The target was a 4'-phosphopantetheinyl transferase domain-containing protein from Basidiomycota.

Target sequence: MLVGVGVDLVHLARVRSLCSRRTPLKLASRILSTQELDHYTHTAHTLDQQHHYLALRWAAKEAAYKALYPHCKPTWKDLAVSKPARSPKPALAWATDSSFVDPHLAHLAMHLSISHDNDHLVAFVVVEQRQP

Starting nanobody, numbered sequentially along the chain: QVQLQESGGGLVQAGGSLRLSCTASGRTFSIDLMGWFRQAPGKEREFVATVHLRAGLTDYADSVKGRFTISRDNAKNTVYLQMNSLKPEDTAVYYCAALDPGFGRDPDDYDYWGQGTQVTVSS

In silico complex, binder last:
């Protein structure tokens, strides 16, 4: 059963501006779950990589929130984006250390698609409730 | 770079109503979320309500749900908090806050804060 759909568009210039105001690491600490922050510090070494890493998670998590609203209202830290081994695309999931877990959330499947062109990144999220 | 200006606080009898306003100025196009927190003497600042400016999605603390309504006027860069059925427990300094970027209820994540406006509910 379809629960919701969400889309978000992020202009990378906005991410660059936020990073210049507070630093990439401080912005990362706001957006990223604990598991993502660990991955970020080990993989995003250049400023351009850092901006892209953060923009992707920002767009994905905004889209996810819109898809889940008003069914549930997670924080940034309750959501995680990872690239599973041998997967060609990133995946959206509940963060492993989140206390947001609720029995009805166990049946939610979150599907993520990302596209970008030049300085824009779009995230599209579909949330469905699967039968047990 | 973003300044928030509250208005509408004051003294009101229990059961009464009050409407707070918060106007954002400066580089406002980047703000995702605006809302209200409150702080009673000797207590920590607590979440009251937020509205996502682009999507209109709202969130409320359980203690105010059904009594308070947050709304926005994007043309004026203003959010409002309509507070109905006020109780003495609602007495606090109410702070407007803005988050750029994100969503959530944690005051430590908010980038911009107003000066606060006193709301006093007499019994």
């Amino acid at each position: 059963m379809l629960v919701g759909v969400g889309v978000d568009l992020v202009h990378l210039a906005r991410v660059r501006s936020l990073c210049s105001r507070r630093t990439p690491l401080k912005l990362a600490s706001r957006i990223l779950s604990t598991q993502e922050l660990d991955h970020y510090t080990h993989t995003a070494h250049t400023l351009d990589q850092q901006h892209h890493y953060l923009a992707l998670r920002w767009a994905a998590k905004e889209a996810a929130y819109k898809a889940l609203y008003p069914h549930c209202k997670p924080t940034w830290k309750d959501l995680a984006v990872s690239k599973p081994a041998r997967s060609p695309k990133p995946a959206l999931a509940w963060a492993t250390d989140s206390s947001f877990v609720d029995p009805h959330l166990a049946h939610l499947a979150m599907h993520l698609s990302i596209s970008h062109d030049n300085d824009h990144l779009v995230a599209f999220v579909v949330v469905e409730q699967r039968q047990p | 770079q973003v300044q928030l200006q509250e208005s509408g606080g004051g003294l009101v009898q229990a059961g009464g109503s009050l409407r707070l306003s918060c106007t954002a100025s400066g580089r406002t196009f980047s703000i995702d979320l605006m809302g209200w927190f409150r702080q009673a003497p000797g207590k920590e600042r607590e979440f009251v309500a937020t509205v996502h400016l682009r999507a209109g999605l709202t969130d409320y603390a359980d203690s105010v749900k059904g009594r308070f309504t947050i709304s926005r006027d994007n043309a004026k860069n203003t959010v409002y908090l309509q507070m109905n059925s006020l109780k003495p427990e609602d007495t606090a300094v109410y702070y407007c806050a803005a988050l750029d970027p994100g969503f959530g209820r944690d005051p430590d994540d908010y980038d911009y804060w107003g000066q606060g406006t006193q709301v006093t509910v007499s019994s």

All structures and binding effects were computed rather than measured.

Relative to the starting design, S30Y/D59V was predicted to bind worse, and no reliable pose emerged. Ser30 in CDR1 had made a backbone hydrogen bond to the target's Arg14, and Asp59 in CDR2 a salt bridge with its Lys73. Valine cannot form that bridge and tyrosine may have crowded the site, so either could have been responsible.

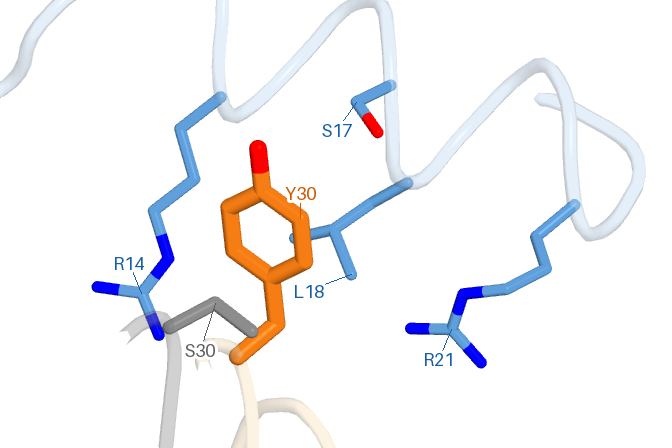
S30Y near target Arg14, Leu18 and Arg21, with the old side chain gray, the new one orange and target residues blue. Throughout, dashed lines are the polar contacts of just the one model drawn; a bond that most other predictions lack is treated as absent in the text.

With D32V/A55F, the complex was predicted to be more stable. Asp32 in CDR1 had paired with the target's Arg14 but also sat near its like-charged Glu62; valine packed on target Trp76 instead. In CDR2, Ala55 had only grazed target Lys66, whereas phenylalanine lay against Asp8, Glu62 and Lys66. The binder's Arg54 also gained a salt bridge with Glu62. Less repulsion and fuller packing probably outweighed the loss of some CDR3 contacts, and this design became the running best.

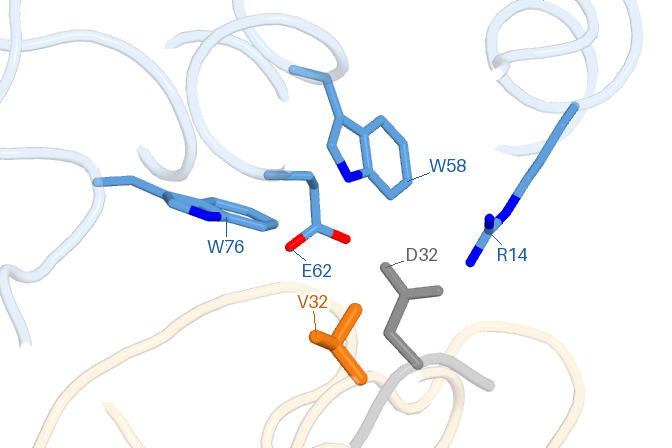
D32V with target Arg14, Glu62 and Trp76.

When R54Q/F103I was applied, predicted binding dropped sharply and the model could not place the binder with confidence. Arg54 had bridged the target's Asp8 and Glu62, an acidic pair whose charge glutamine cannot offset. Phe103 in CDR3 had rested on target Tyr65 and Trp76. Since isoleucine kept that position hydrophobic, the lost charge was the likelier cause.

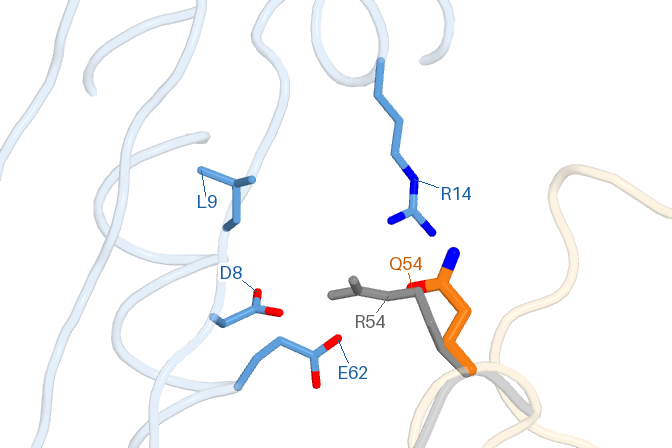
R54Q laid onto the earlier pose, with target Asp8, Arg14 and Glu62.

The P101S/D111T variant was expected to associate far less readily than the running best, and its pose was uncertain. In CDR3, Pro101 had packed on the target's Leu27 and hydrogen-bonded through its backbone to target Arg30, which also formed a salt bridge with the binder's Asp111. The substitutions removed a rigid nonpolar ring and a negative charge, both plausibly needed against this helical surface.

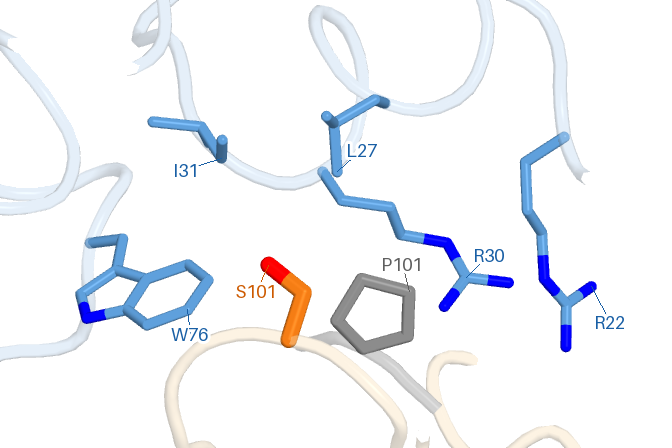
P101S laid onto the earlier pose, with target Leu27, Arg30 and Ile31.

Calculations indicated that F55G/G102F strongly disfavored complex formation, leaving no dependable binding mode. Glycine removed the ring that had covered the target's Asp8, Glu62 and Lys66. Gly102 in CDR3 had only brushed target Trp76, but that did not guarantee room for phenylalanine, and the loop may have needed glycine's flexibility.

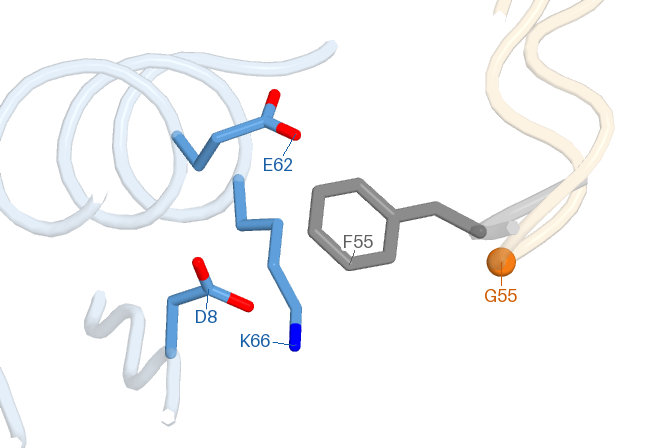
F55G laid onto the earlier pose, with target Asp8, Glu62 and Lys66.

Compared with the running best, T58I/P101W was predicted to bind far worse and lacked a convincing pose. Thr58 in CDR2 had bonded to the target's Tyr69 through its backbone, which isoleucine could in principle still do. Suspicion therefore fell more on tryptophan, which is much larger than the proline that had fitted against target Leu27.

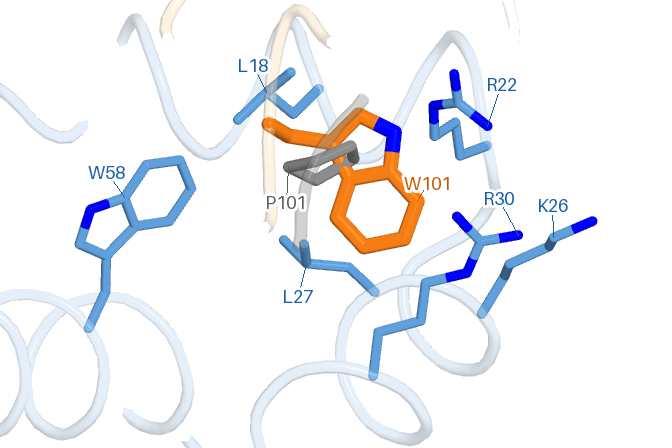
P101W with target Leu18, Leu27, Arg30 and Trp58.

Once the binder acquired H52Y/R54I, the modelled complex was much less stable and its arrangement unclear. His52 in CDR2 had hydrogen-bonded to the target's Glu62, and Arg54 had paired with both Glu62 and Asp8. A longer ring and an uncharged side chain probably left these acids without suitable partners.

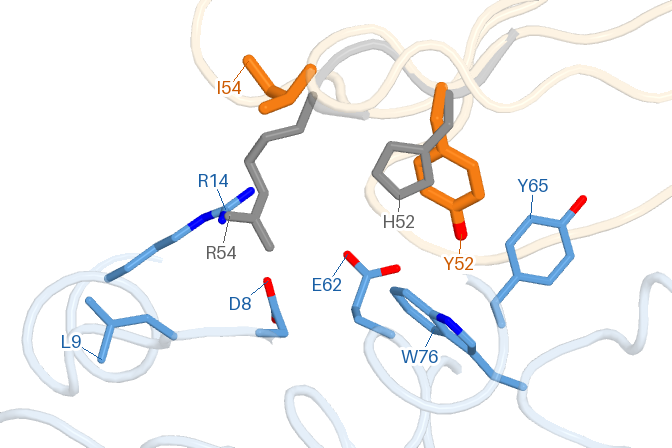
H52Y/R54I laid onto the earlier pose, with target Asp8, Glu62 and Tyr65.

Applying D100T/P101I sent predicted binding far down, with no trustworthy pose. Asp100 in CDR3 had formed salt bridges with the target's Arg21 and Arg22, which threonine cannot replace. Isoleucine preserved the nonpolar character of Pro101 but not its backbone constraint, so loop shape may have suffered too.

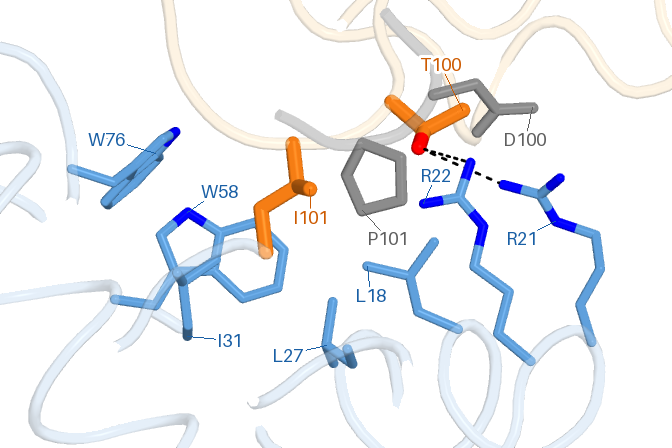
D100T/P101I with target Arg21, Arg22 and Leu27.

The T58F/F103V design was expected to associate much more readily and became the running best. Phe58 simply kept the backbone hydrogen bond to the target's Tyr69. Val103 retained the packing on target Tyr65 and Trp76 and added Thr75. Elsewhere, the binder's His52 gained packing on Tyr65, and its Asp109 recovered a backbone hydrogen bond to target Arg30. The smaller side chain at 103 may have let the loops seat more closely.

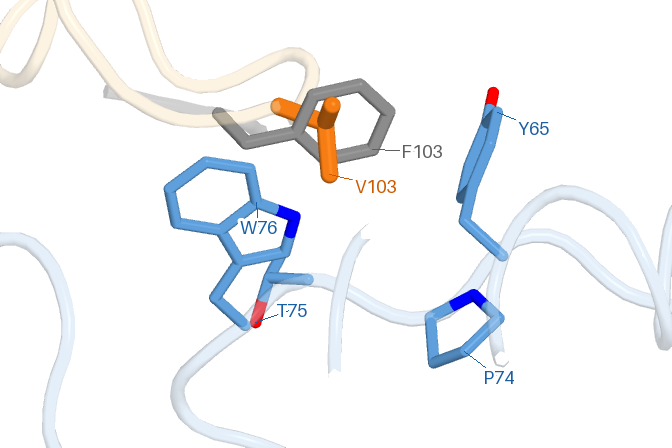
F103V with target Tyr65, Thr75 and Trp76.

The calculations suggested that F55A/V103I disfavored complex formation. Ala55 touched only the target's Lys66, giving up Asp8 and Glu62, while Ile103 kept target Tyr65 and Trp76 but lost Thr75. Packing thus thinned at both sites, and a new hydrogen bond from the binder's Arg54 to the backbone of target Leu9 apparently did not compensate.

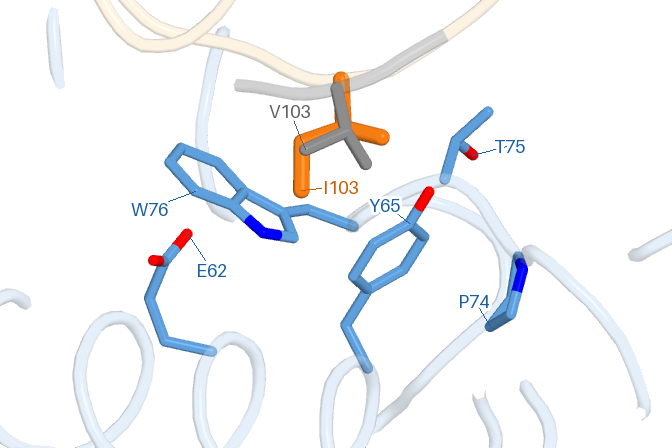
V103I with target Tyr65, Thr75 and Trp76.

Against the running best, D100A/V103F was predicted to bind far worse, and the binder found no well-defined position. Alanine removed the salt bridges to the target's Arg21 and Arg22, and phenylalanine restored bulk beside its Tyr65, Thr75 and Trp76. Earlier designs had held a pose with Phe103, so losing Asp100 probably contributed.

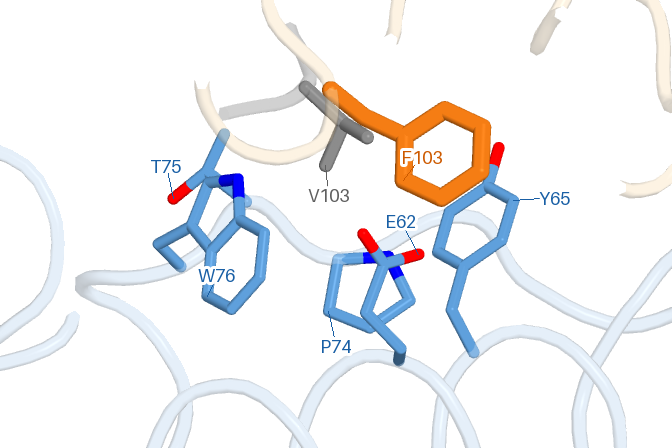
V103F with target Tyr65, Thr75 and Trp76.

With F58T/Y110F, the computed complex was more stable, making this the running best. The restored Thr58 kept the backbone bond to the target's Tyr69 and added a side-chain hydrogen bond to it. Position 110 in CDR3 had no persistent target contact as either residue, so the contacts did not explain any effect it had. Phe58 was evidently dispensable, which pointed to Val103 as the likelier source of the gain from T58F/F103V.

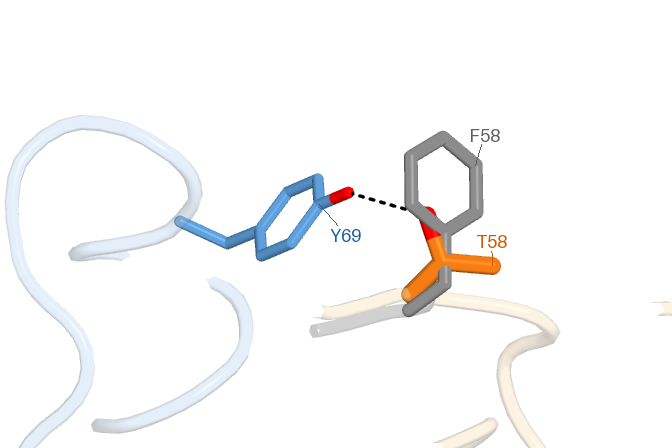
F58T with target Tyr69.

When S30D/L57R was introduced, predicted binding fell steeply and no credible pose remained. Ser30 had been resting on the target's Leu18, and Leu57 in CDR2 on its Tyr65, Lys66 and Tyr69. Both substitutions put charges into packed sites, and the arginine may also have been repelled by Lys66.

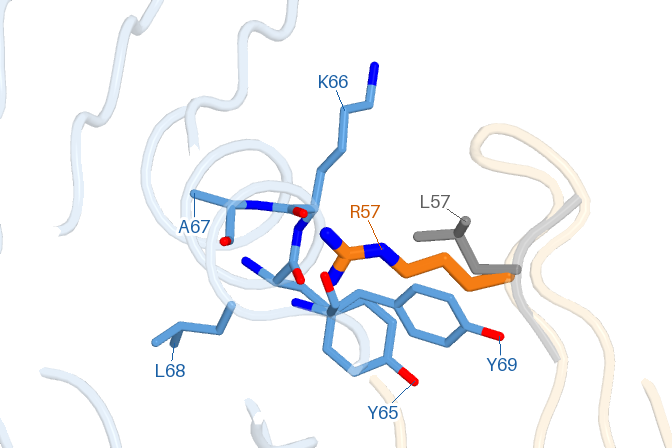
L57R laid onto the earlier pose, with target Tyr65, Lys66 and Tyr69.

The V32A/H52N variant was expected to associate far less readily. Ala32 lost the packing on the target's Trp76 and only grazed its Arg14. Asn52 hardly reached target Glu62, whereas histidine had hydrogen-bonded to it and packed on target Tyr65. Both side chains were probably too short. Other contacts shifted too, with the binder's Asp111 taking over the salt bridge to target Arg22 from Asp100.

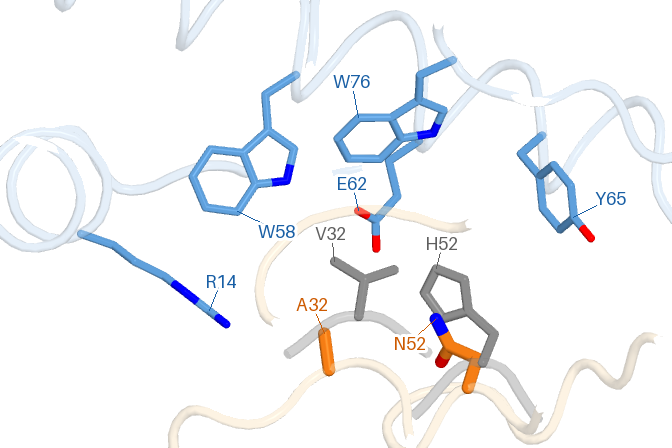
V32A/H52N with target Arg14, Glu62, Tyr65 and Trp76.

By calculation, F29S/D100Y strongly disfavored complex formation. Phe29 in CDR1 had packed on the target's Leu18 and Arg21; serine instead made a backbone hydrogen bond to its Arg14. Tyr100 gave up the salt bridge with target Arg22, although it packed on Leu18 and Arg22 and hydrogen-bonded to Arg21, Arg22 and Arg30. Meanwhile, the binder's Val32 left target Trp76 and its Val103 left Thr75. The new contacts seemingly could not make up for the lost packing and charge.

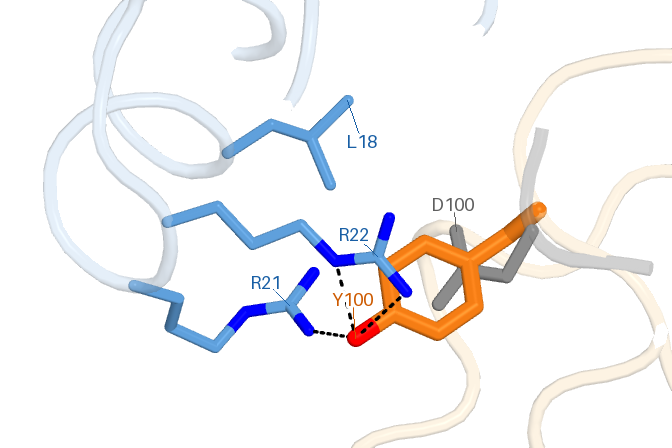
D100Y with target Leu18, Arg21 and Arg22.

The best design overall carried D32V/A55F/F103V/Y110F. It had a confidently modelled interface and was predicted to bind far better than the starting nanobody.

Its sequence: QVQLQESGGGLVQAGGSLRLSCTASGRTFSIVLMGWFRQAPGKEREFVATVHLRFGLTDYADSVKGRFTISRDNAKNTVYLQMNSLKPEDTAVYYCAALDPGVGRDPDDFDYWGQGTQVTVSS

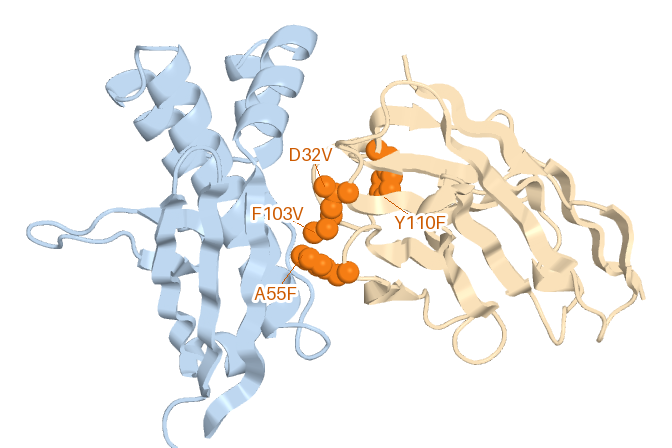
The whole final complex, with the target pale blue, the binder pale orange and side chains that differ from the start as orange spheres.

Because substitutions came in pairs, the preferences at single positions were inferences. Around the target's Asp8, Glu62 and Lys66, the predictions favored a binder with a hydrogen-bonding His52, a positive Arg54 and an aromatic Phe55. Along target Tyr65, Tyr69 and Lys73, they favored nonpolar Leu57, the hydroxyl of Thr58 and acidic Asp59. Compact hydrophobic side chains suited the surface around target Trp76: Val32, Pro101 and Val103, with glycine kept at 102. Phe29 and a small, neutral Ser30 covered target Leu18, while Asp100 and Asp111 answered target Arg22 and Arg30. Designs fared worse in the predictions when they removed these charges, replaced Pro101, shrank residue 29, 32, 52 or 55, enlarged Val103, or put charges at 30 and 57.